# Fitting a minibinder to a helical face of an Acinetobacter DUF305 protein

The site on this DUF305 domain-containing protein from Acinetobacter mixes greasy and charged chemistry along a single helical face. A binder has to cover exposed methionine, leucine and isoleucine side chains while accommodating the lysines and aspartates among them. The starting design, a 93-residue minibinder, approaches it with its first two helices.

Target sequence: MSEQQSATTSNSNDSSEFYSLSTRAYMELTSRMHADMQINYTGNADIDFMRGMIPHHQVVVDMAKVALKYGYDPEVRMLAKNMILAQDIDIKVINAWLKRHFL

Starting binder: GISKYDAMAILLDAIAKYIDAFDPDELIQLKAVVDRLFYRYVFEGDSDEITKEKLMEILKQYIDPETLKKLGKVFERIFDEFFDDLEEYKRRQ

Predicted structure:
């Protein structure tokens, strides 16, 4: 086999440069979380909380989906599905609150 | 048989397919049901199978009677889907 592929096939690669598909997915989601949390704050603690919780909940859902795509452990998979359901419910409740308050 | 984690995952999938049938106030009650099911069948952790009788018992504890009457067919569909999927999962073992 070719030694020319040492950067992509070597176990001695710098860990920052060679990650599994699931690790890359988690790292991308964590990076996007920073951008998504940049909301325009109103100064009203209730509004800012409710608006800020939507992107937070979406990141949790997306991370759980990564675990379901690449993971095999039955307990972890069950917890991921529970988290997705819980977050989806909260997002619907939050959006209903925002709608009632014309936000 | 089937692990408690796999059985709960199948139940959670069945519930997730129908959450759009619930309005926001009803979703708050559904969340309490999901939390009780998780505690009963994962943390209490005994070997009891999830039965329709026990599911209905938990629904009655957390869903008010008006909502339970309104959404009775939705809950029946959730239970039918759960038990059908559970039976199929067991056949594929």
């Amino acid at each position: 086999m070719s030694e020319q592929q040492s950067a992509t096939t070597s176990n001695s690669n710098d860990s920052s440069e060679f990650y599994s598909l699931s690790t890359r997915a988690y790292m991308e989601l964590t990076s996007r979380m920073h951008a998504d949390m940049q909301i325009n704050y109103t100064g009203n603690a209730d509004i800012d909380f409710m608006r800020g919780m939507i992107p937070h909940h979406q990141v949790v859902v997306d991370m759980a989906k990564v675990a379901l795509k690449y993971g095999y452990d039955p307990e972890v998979r069950m917890l991921a599905k529970n988290m997705i359901l819980a977050q989806d419910i909260d997002i619907k409740v939050i959006n209903a609150w925002l709608k009632r308050h014309f936000l | 048989g089937i692990s408690k984690y796999d059985a709960m995952a199948i139940l959670l999938d069945a519930i997730a397919k129908y959450i759009d049938a619930f309005d926001p106030d009803e979703l708050i009650q559904l969340k309490a049901v999901v939390d009780r099911l998780f505690y009963r069948y994962v943390f209490e952790g005994d070997s009891d199978e999830i039965t329709k009788e026990k599911l209905m018992e938990i629904l009655k504890q957390y869903i008010d009677p008006e909502t339970l009457k309104k959404l009775g067919k939705v809950f029946e569909r959730i239970f039918d889907e759960f038990f059908d999927d559970l039976e199929e999962y067991k056949r594929r073992q």

Every structure and binding effect described here is predicted by computation, and none is measured. Each step changes the running best and is compared with it. Residues named with numbers of 74 or higher are the target's, and the rest are the binder's.

## Step 1: alanine 9 to serine, aspartate 13 to asparagine, isoleucine 19 to alanine

All three sit on the binder's first helix. Ala9 touches target Met78, Asp13 forms a salt bridge with Lys81, and Ile19 rests against Leu85 and Lys92. Computed binding goes down sharply, and no reliable bound structure emerges. Losing both a charge pair and nonpolar surface could explain this, though the changes cannot be separated.

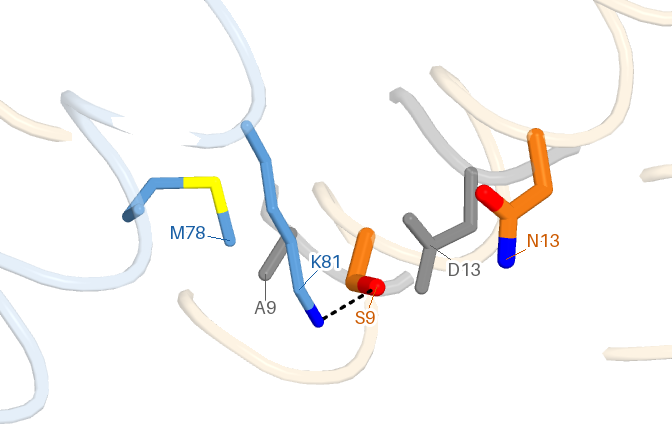
Alanine 9 to serine and aspartate 13 to asparagine near Met78 and Lys81, with old side chains gray, new ones orange and target residues blue. Only one of the repeated predictions is pictured each time, with dashes for its possible hydrogen bonds; only those that persist from model to model count as bonds in the text.

## Step 2: leucine 12 to tyrosine, aspartate 13 to tryptophan, phenylalanine 38 to arginine

Leu12 lies against target Met78, Lys81 and Asn82, beside the Asp13 salt bridge. Phe38, on the second helix, meets Met78 and Leu79. Computed binding goes far down, leaving the binder's placement uncertain. Two large rings may crowd the first helix, while arginine brings charge to a greasy patch.

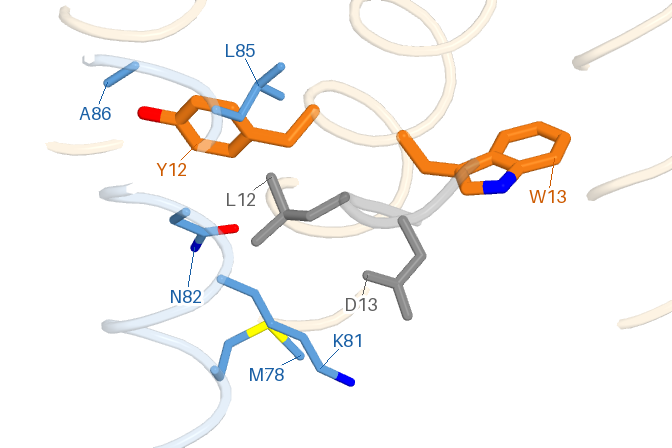
Leucine 12 to tyrosine and aspartate 13 to tryptophan, with target Met78, Lys81, Asn82, Leu85 and Ala86.

## Step 3: leucine 12 to glutamine, alanine 16 to phenylalanine, phenylalanine 38 to methionine

Leu12 and Phe38 flank target Met78, and Ala16, on the first helix, just grazes Leu85. Computed binding goes down by a wide margin. Gln12 keeps leucine's partners, Phe16 reaches Ile84, Leu85 and Asp88, and Met38 meets Met78 and Asn82, while Ile19 loses Leu85. Burying glutamine's polar amide may cost more than the new ring supplies.

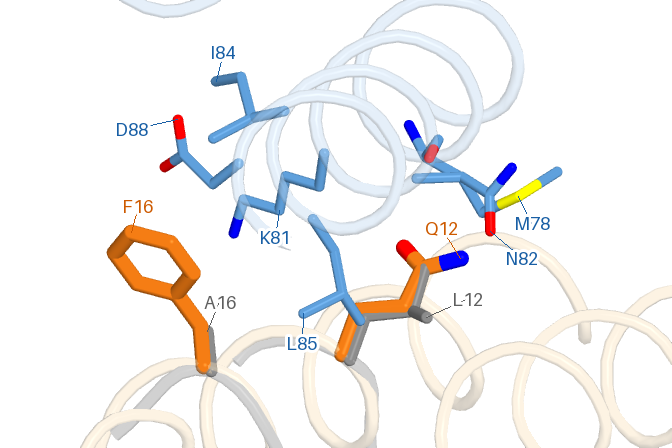
Leucine 12 to glutamine and alanine 16 to phenylalanine, with target Met78, Lys81, Asn82, Ile84, Leu85 and Asp88.

## Step 4: tyrosine 5 to methionine, proline 24 to leucine, phenylalanine 38 to tyrosine

Tyr5 covers target Pro74, Glu75 and Met78 at one end of the site, near Phe38 on Met78 and Leu79. Pro24 touches Ala96 at the other end. Computed binding goes steeply down, with no trustworthy complex. Trading a flat ring and a rigid proline for flexible side chains may loosen both ends.

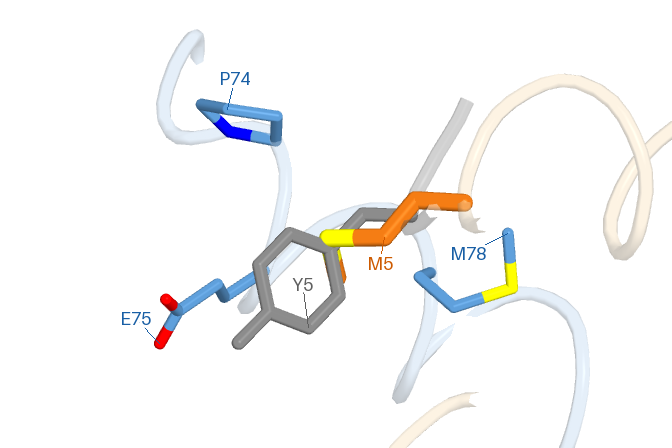
Tyrosine 5 to methionine, with target Pro74, Glu75 and Met78.

## Step 5: aspartate 23 to glutamate

Asp23 sits in the loop between the first two helices, without lasting target contact. Computed binding stays about level, and the running best stands. Glu23 keeps the charge and likewise finds no partner.

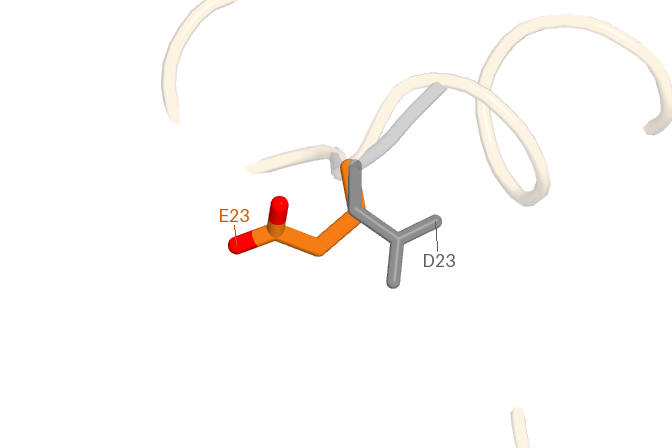
Aspartate 23 to glutamate, with no target residue close enough to be drawn.

## Step 6: phenylalanine 38 to isoleucine

The Phe38 ring lies against target Met78 and Leu79. Computed binding goes up, and this design becomes the running best. Ile38 touches Asn82 instead, and Ile19 loses its contact with Leu85. The gain evidently does not come from touching more of the target; a compact nonpolar side chain may let the helices settle together more comfortably.

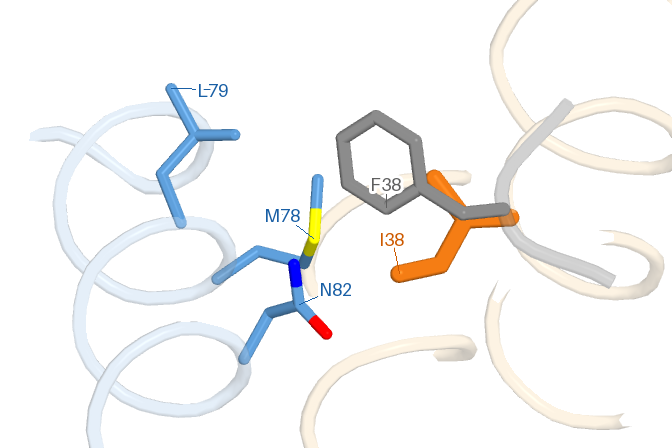
Phenylalanine 38 to isoleucine, with target Met78, Leu79 and Asn82.

## Step 7: proline 24 to valine

Pro24 begins the second helix and touches target Ala96. Computed binding goes down, so proline stays. Val24 meets Val93 instead, a reasonable nonpolar pairing that does not explain the loss. Proline suits the first turn of a helix, and its rigidity may help hold this corner in shape.

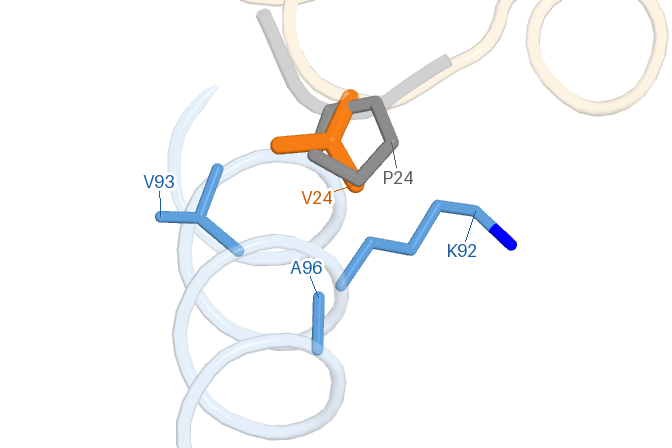
Proline 24 to valine, with target Lys92, Val93 and Ala96.

## Step 8: isoleucine 19 to arginine, aspartate 48 to glycine, lysine 52 to arginine

Ile19 now leans on target Lys92. Asp48, in a loop, and Lys52, on the third helix, make no sustained target contact. Computed binding goes down. Arg19 forms a salt bridge with Asp88, and the other two remain off the interface. An exposed charge pair may be poor compensation for lost nonpolar contact.

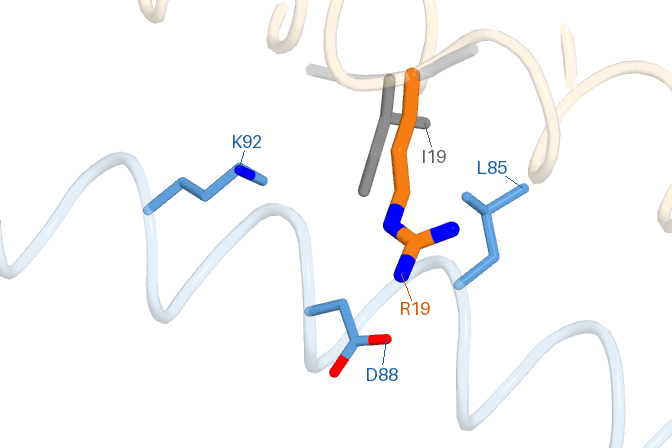
Isoleucine 19 to arginine, with target Leu85, Asp88 and Lys92.

## Step 9: leucine 12 to methionine, aspartate 20 to alanine, leucine 27 to lysine

Leu12 contacts target Met78, Lys81 and Asn82, and Asp20 pairs with Lys92. Leu27, on the second helix, lies against Ile89 and Lys92. Computed binding goes down heavily, and the complex cannot be placed with confidence. Removing an acid and adding a lysine beside the target's own Lys92 plausibly turns attraction into repulsion.

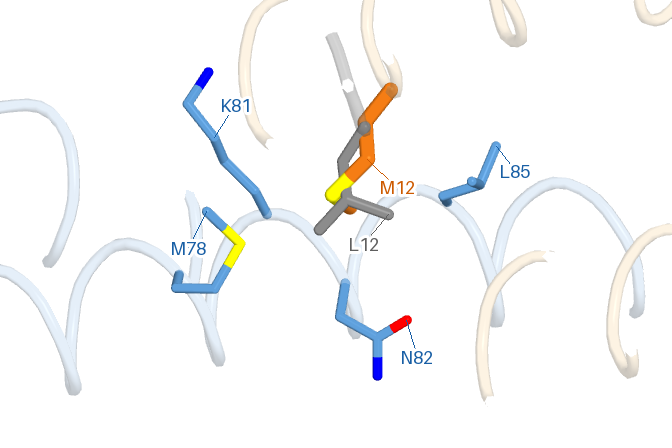
Leucine 12 to methionine, with target Met78, Lys81, Asn82 and Leu85.

## Step 10: proline 24 to tyrosine, valine 34 to tyrosine, isoleucine 38 to histidine

Along the second helix, Pro24 touches target Ala96, Val34 touches Leu85 and Ile38 touches Asn82. Computed binding goes a long way down, without a dependable bound arrangement. Three rings with polar groups replace compact nonpolar residues and may hold the helix off the target.

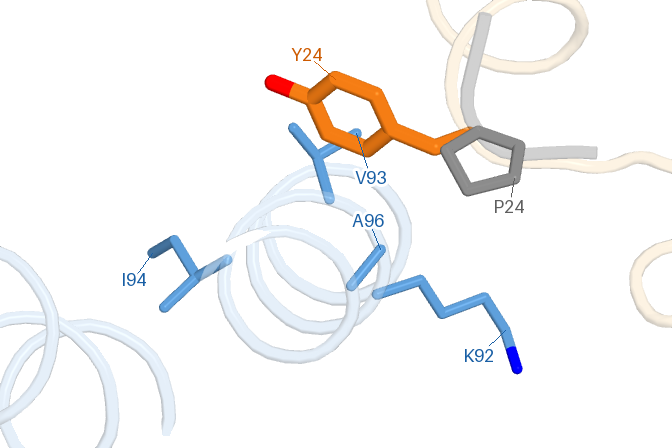
Proline 24 to tyrosine, laid onto the earlier design's pose, with target Lys92, Val93, Ile94 and Ala96.

## Step 11: aspartate 13 to phenylalanine, aspartate 20 to asparagine, proline 24 to aspartate

Asp13 and Asp20 form salt bridges with target Lys81 and Lys92 respectively, and Pro24 meets Ala96. Computed binding goes down sharply, and no convincing complex forms. The first helix gives up its charged partners for both lysines, which may compound the loss of proline.

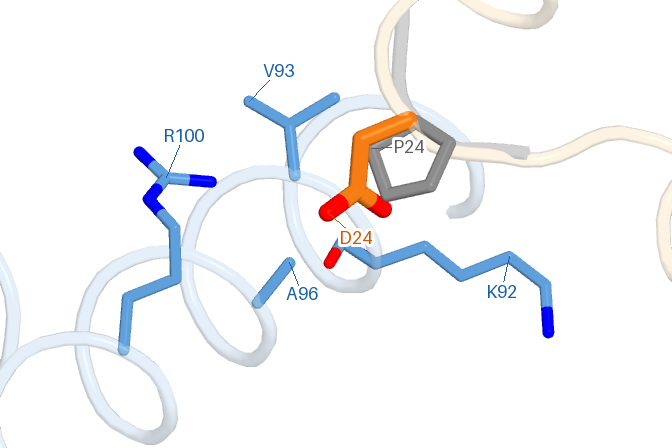
Proline 24 to aspartate, laid onto the earlier design's pose, with target Lys92, Val93, Ala96 and Arg100.

## Step 12: leucine 12 to phenylalanine, aspartate 13 to glutamate, valine 34 to isoleucine

Leu12 sits against target Met78, Lys81 and Asn82, Asp13 pairs with Lys81, and Val34 touches Leu85. Computed binding goes far down. Phe12 trades Lys81 for Leu85, Glu13 keeps the salt bridge and Ile34 keeps Leu85. Ile19 gains Asp88 and Ile89, while Ile38 loses Asn82. Each change preserves chemical character but adds size, so crowding is a possible cause.

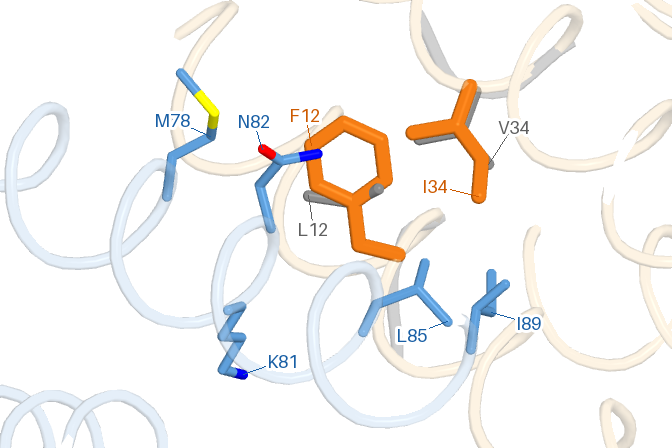
Leucine 12 to phenylalanine and valine 34 to isoleucine, with target Met78, Lys81, Asn82, Leu85 and Ile89.

## Step 13: aspartate 13 to methionine, isoleucine 19 to valine, valine 42 to leucine

Asp13 pairs with target Lys81, Ile19 touches Lys92, and Val42, on the second helix, touches Met78. The drop in computed binding is large, and the binder's position becomes uncertain. The missing salt bridge is one suspect, although the two size changes may also contribute.

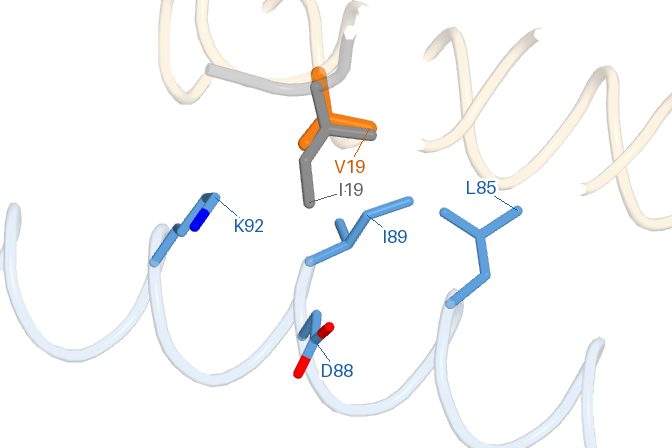
Isoleucine 19 to valine, with target Leu85, Asp88, Ile89 and Lys92.

## Step 14: isoleucine 19 to arginine

Ile19, resting on target Lys92, now changes alone. Computed binding goes steeply down. Arg19 again pairs with Asp88, but its positive charge also lies close to Lys92, so repulsion and lost nonpolar contact probably outweigh the bridge. The off-interface changes in step 8 give no clear reason why that loss is milder.

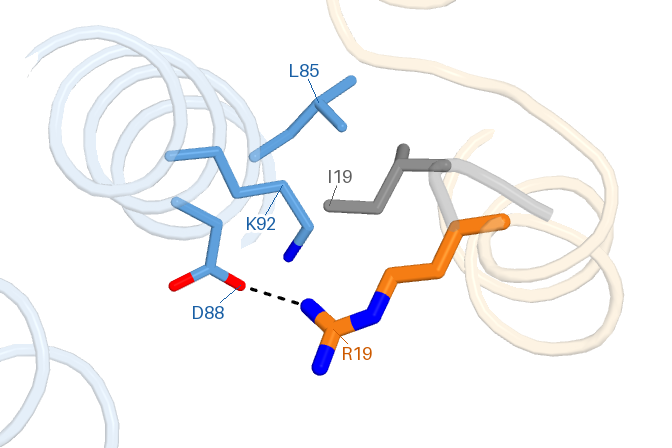
Isoleucine 19 to arginine, with target Leu85, Asp88 and Lys92.

## Step 15: alanine 9 to glycine, leucine 12 to isoleucine, isoleucine 19 to phenylalanine

On the first helix, Ala9 touches target Met78, Leu12 meets Met78, Lys81 and Asn82, and Ile19 meets Lys92. Computed binding goes up, and all three changes join Ile38 in the running best.

Gly9 only brushes Met78 and Lys81, Ile12 adds Leu85 to leucine's partners, and Phe19 spreads over Asp88, Ile89 and Lys92. The backbone of binder Phe22 gains a hydrogen bond to Lys92, and Pro24 and Ile28 reach Val93. Ile15 loses Leu85, and the Asp20 salt bridge disappears. The binder seems to settle into a fit that better covers the region from Ile89 to Val93, but no single change can take the credit.

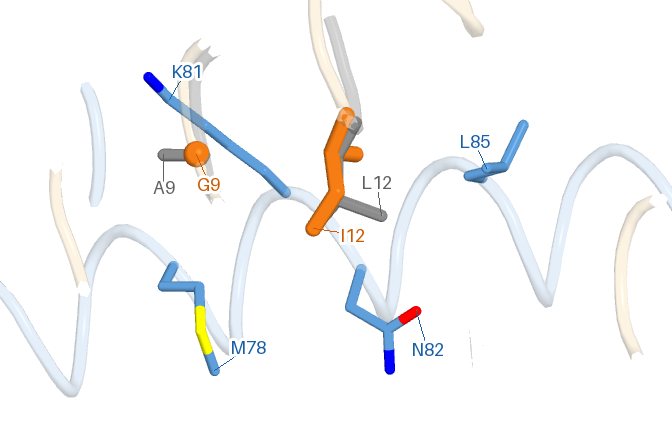
Leucine 12 to isoleucine and alanine 9 to glycine, with target Met78, Lys81, Asn82 and Leu85.

## Step 16: tyrosine 5 to phenylalanine

Tyr5 lies across target Pro74, Glu75 and Met78. Computed binding hardly moves, and tyrosine is retained. Phe5 keeps the same partners, and Phe19 picks up Leu85. The ring apparently makes the contact here with little help from the hydroxyl.

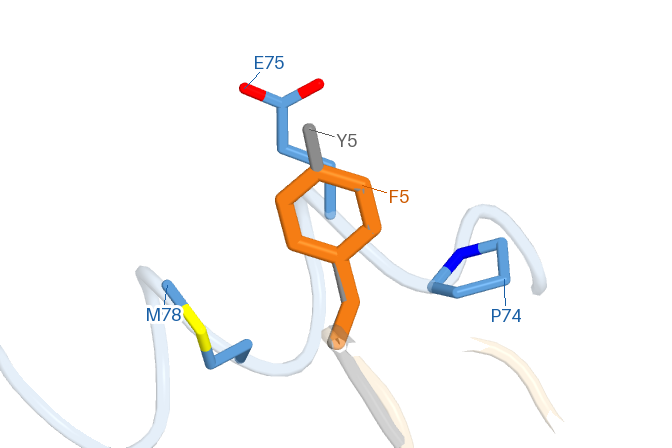
Tyrosine 5 to phenylalanine, with target Pro74, Glu75 and Met78.

## Step 17: isoleucine 38 to tryptophan

Ile38 touches target Asn82. Computed binding goes down by a wide margin. Trp38 reaches Met78 and Leu79, as the original phenylalanine does. Both rings fare worse than isoleucine, suggesting that aromatic bulk here interferes with the fit.

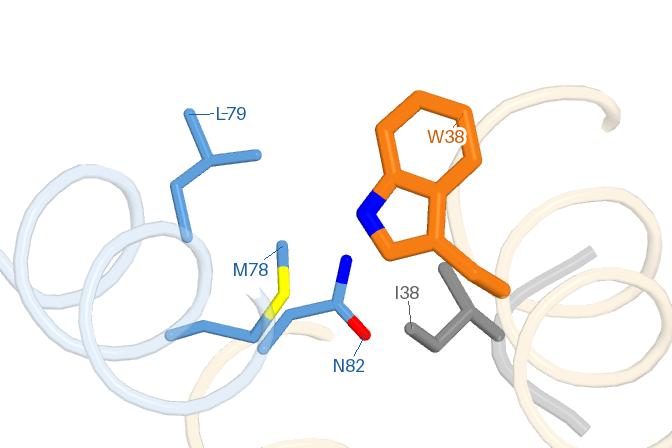
Isoleucine 38 to tryptophan, with target Met78, Leu79 and Asn82.

## Step 18: aspartate 13 to serine, phenylalanine 22 to tyrosine, leucine 27 to aspartate

Asp13 pairs with target Lys81, the loop residue Phe22 hydrogen-bonds to Lys92 through its backbone, and Leu27 covers Ile89 and Lys92. Computed binding goes down heavily, with no reliable complex. Tyrosine could keep a backbone bond, so the lost salt bridge and the charge placed against Ile89 are likelier causes.

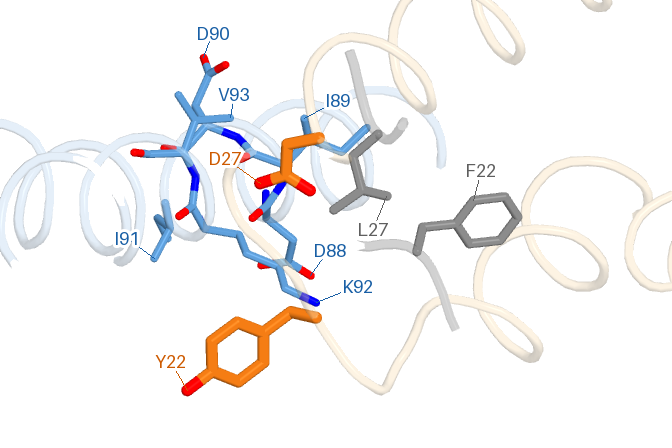
Phenylalanine 22 to tyrosine and leucine 27 to aspartate, laid onto the earlier design's pose, with target Asp88 through Val93.

## Step 19: serine 3 to threonine

Ser3, just before the first helix, only skims target Pro74. Computed binding is essentially unchanged, so serine stays. Thr3 makes the same glancing contact, and its extra methyl group seems to find little to cover.

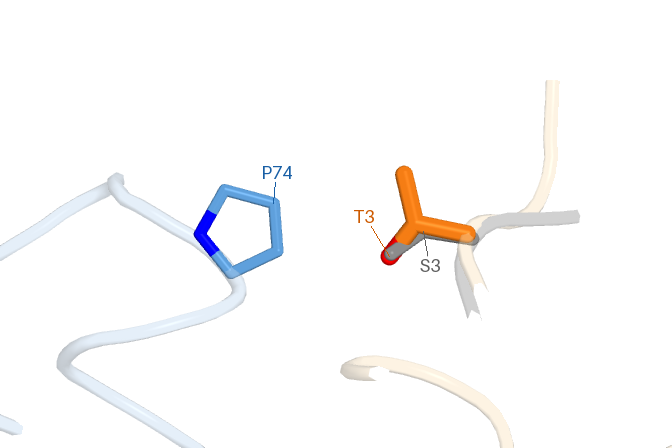
Serine 3 to threonine, with target Pro74.

## The resulting design and what the target asks for

The overall best comes from step 15 and carries Gly9, Ile12, Phe19 and Ile38. Its computed binding is far above that of the start, and its interface is predicted with confidence.

Final binder: GISKYDAMGILIDAIAKYFDAFDPDELIQLKAVVDRLIYRYVFEGDSDEITKEKLMEILKQYIDPETLKKLGKVFERIFDEFFDDLEEYKRRQ

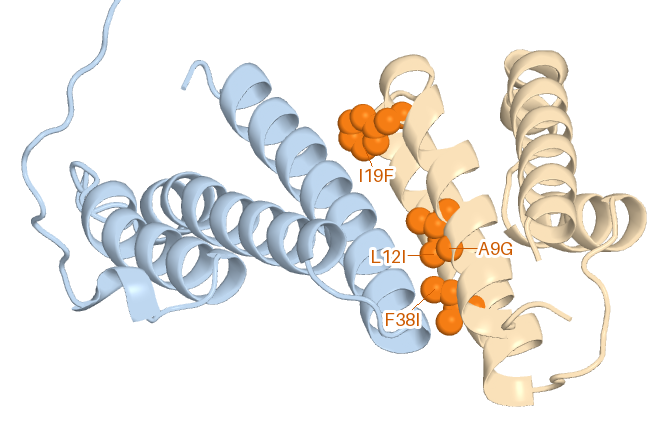
The whole final complex, target pale blue and binder pale orange, with side chains that differ from the start as orange spheres.

The predictions favor closely fitted nonpolar cover along the target helix. At one end, tyrosine or phenylalanine at binder position 5 lies over Pro74, Glu75 and Met78, helped by Met8. In the middle, compact Ile12, Val34 and Ile38 cover the stretch from Met78 to Leu85. At the far end, Phe19, Pro24, Leu27 and Ile28 cover Ile89, Val93 and the hydrocarbon stem of Lys92. Support for Ile38 and Pro24 comes from single changes, whereas Gly9, Ile12 and Phe19 are favored only as a set.

Polar contacts complete the modelled interface: binder Asp13 with target Lys81, Lys31 with Asp90, and the Phe22 backbone with Lys92. Every design that replaces Asp13 has much lower computed binding, though it never changes alone. The Asp20 bridge appears dispensable in the final arrangement.

The predictions argue against large rings at position 38, arginine at 19 and loss of Pro24. Less directly, they disfavor charge at 27 and added bulk at 12 and 34. The conservative changes at peripheral positions 3 and 23 make little computed difference.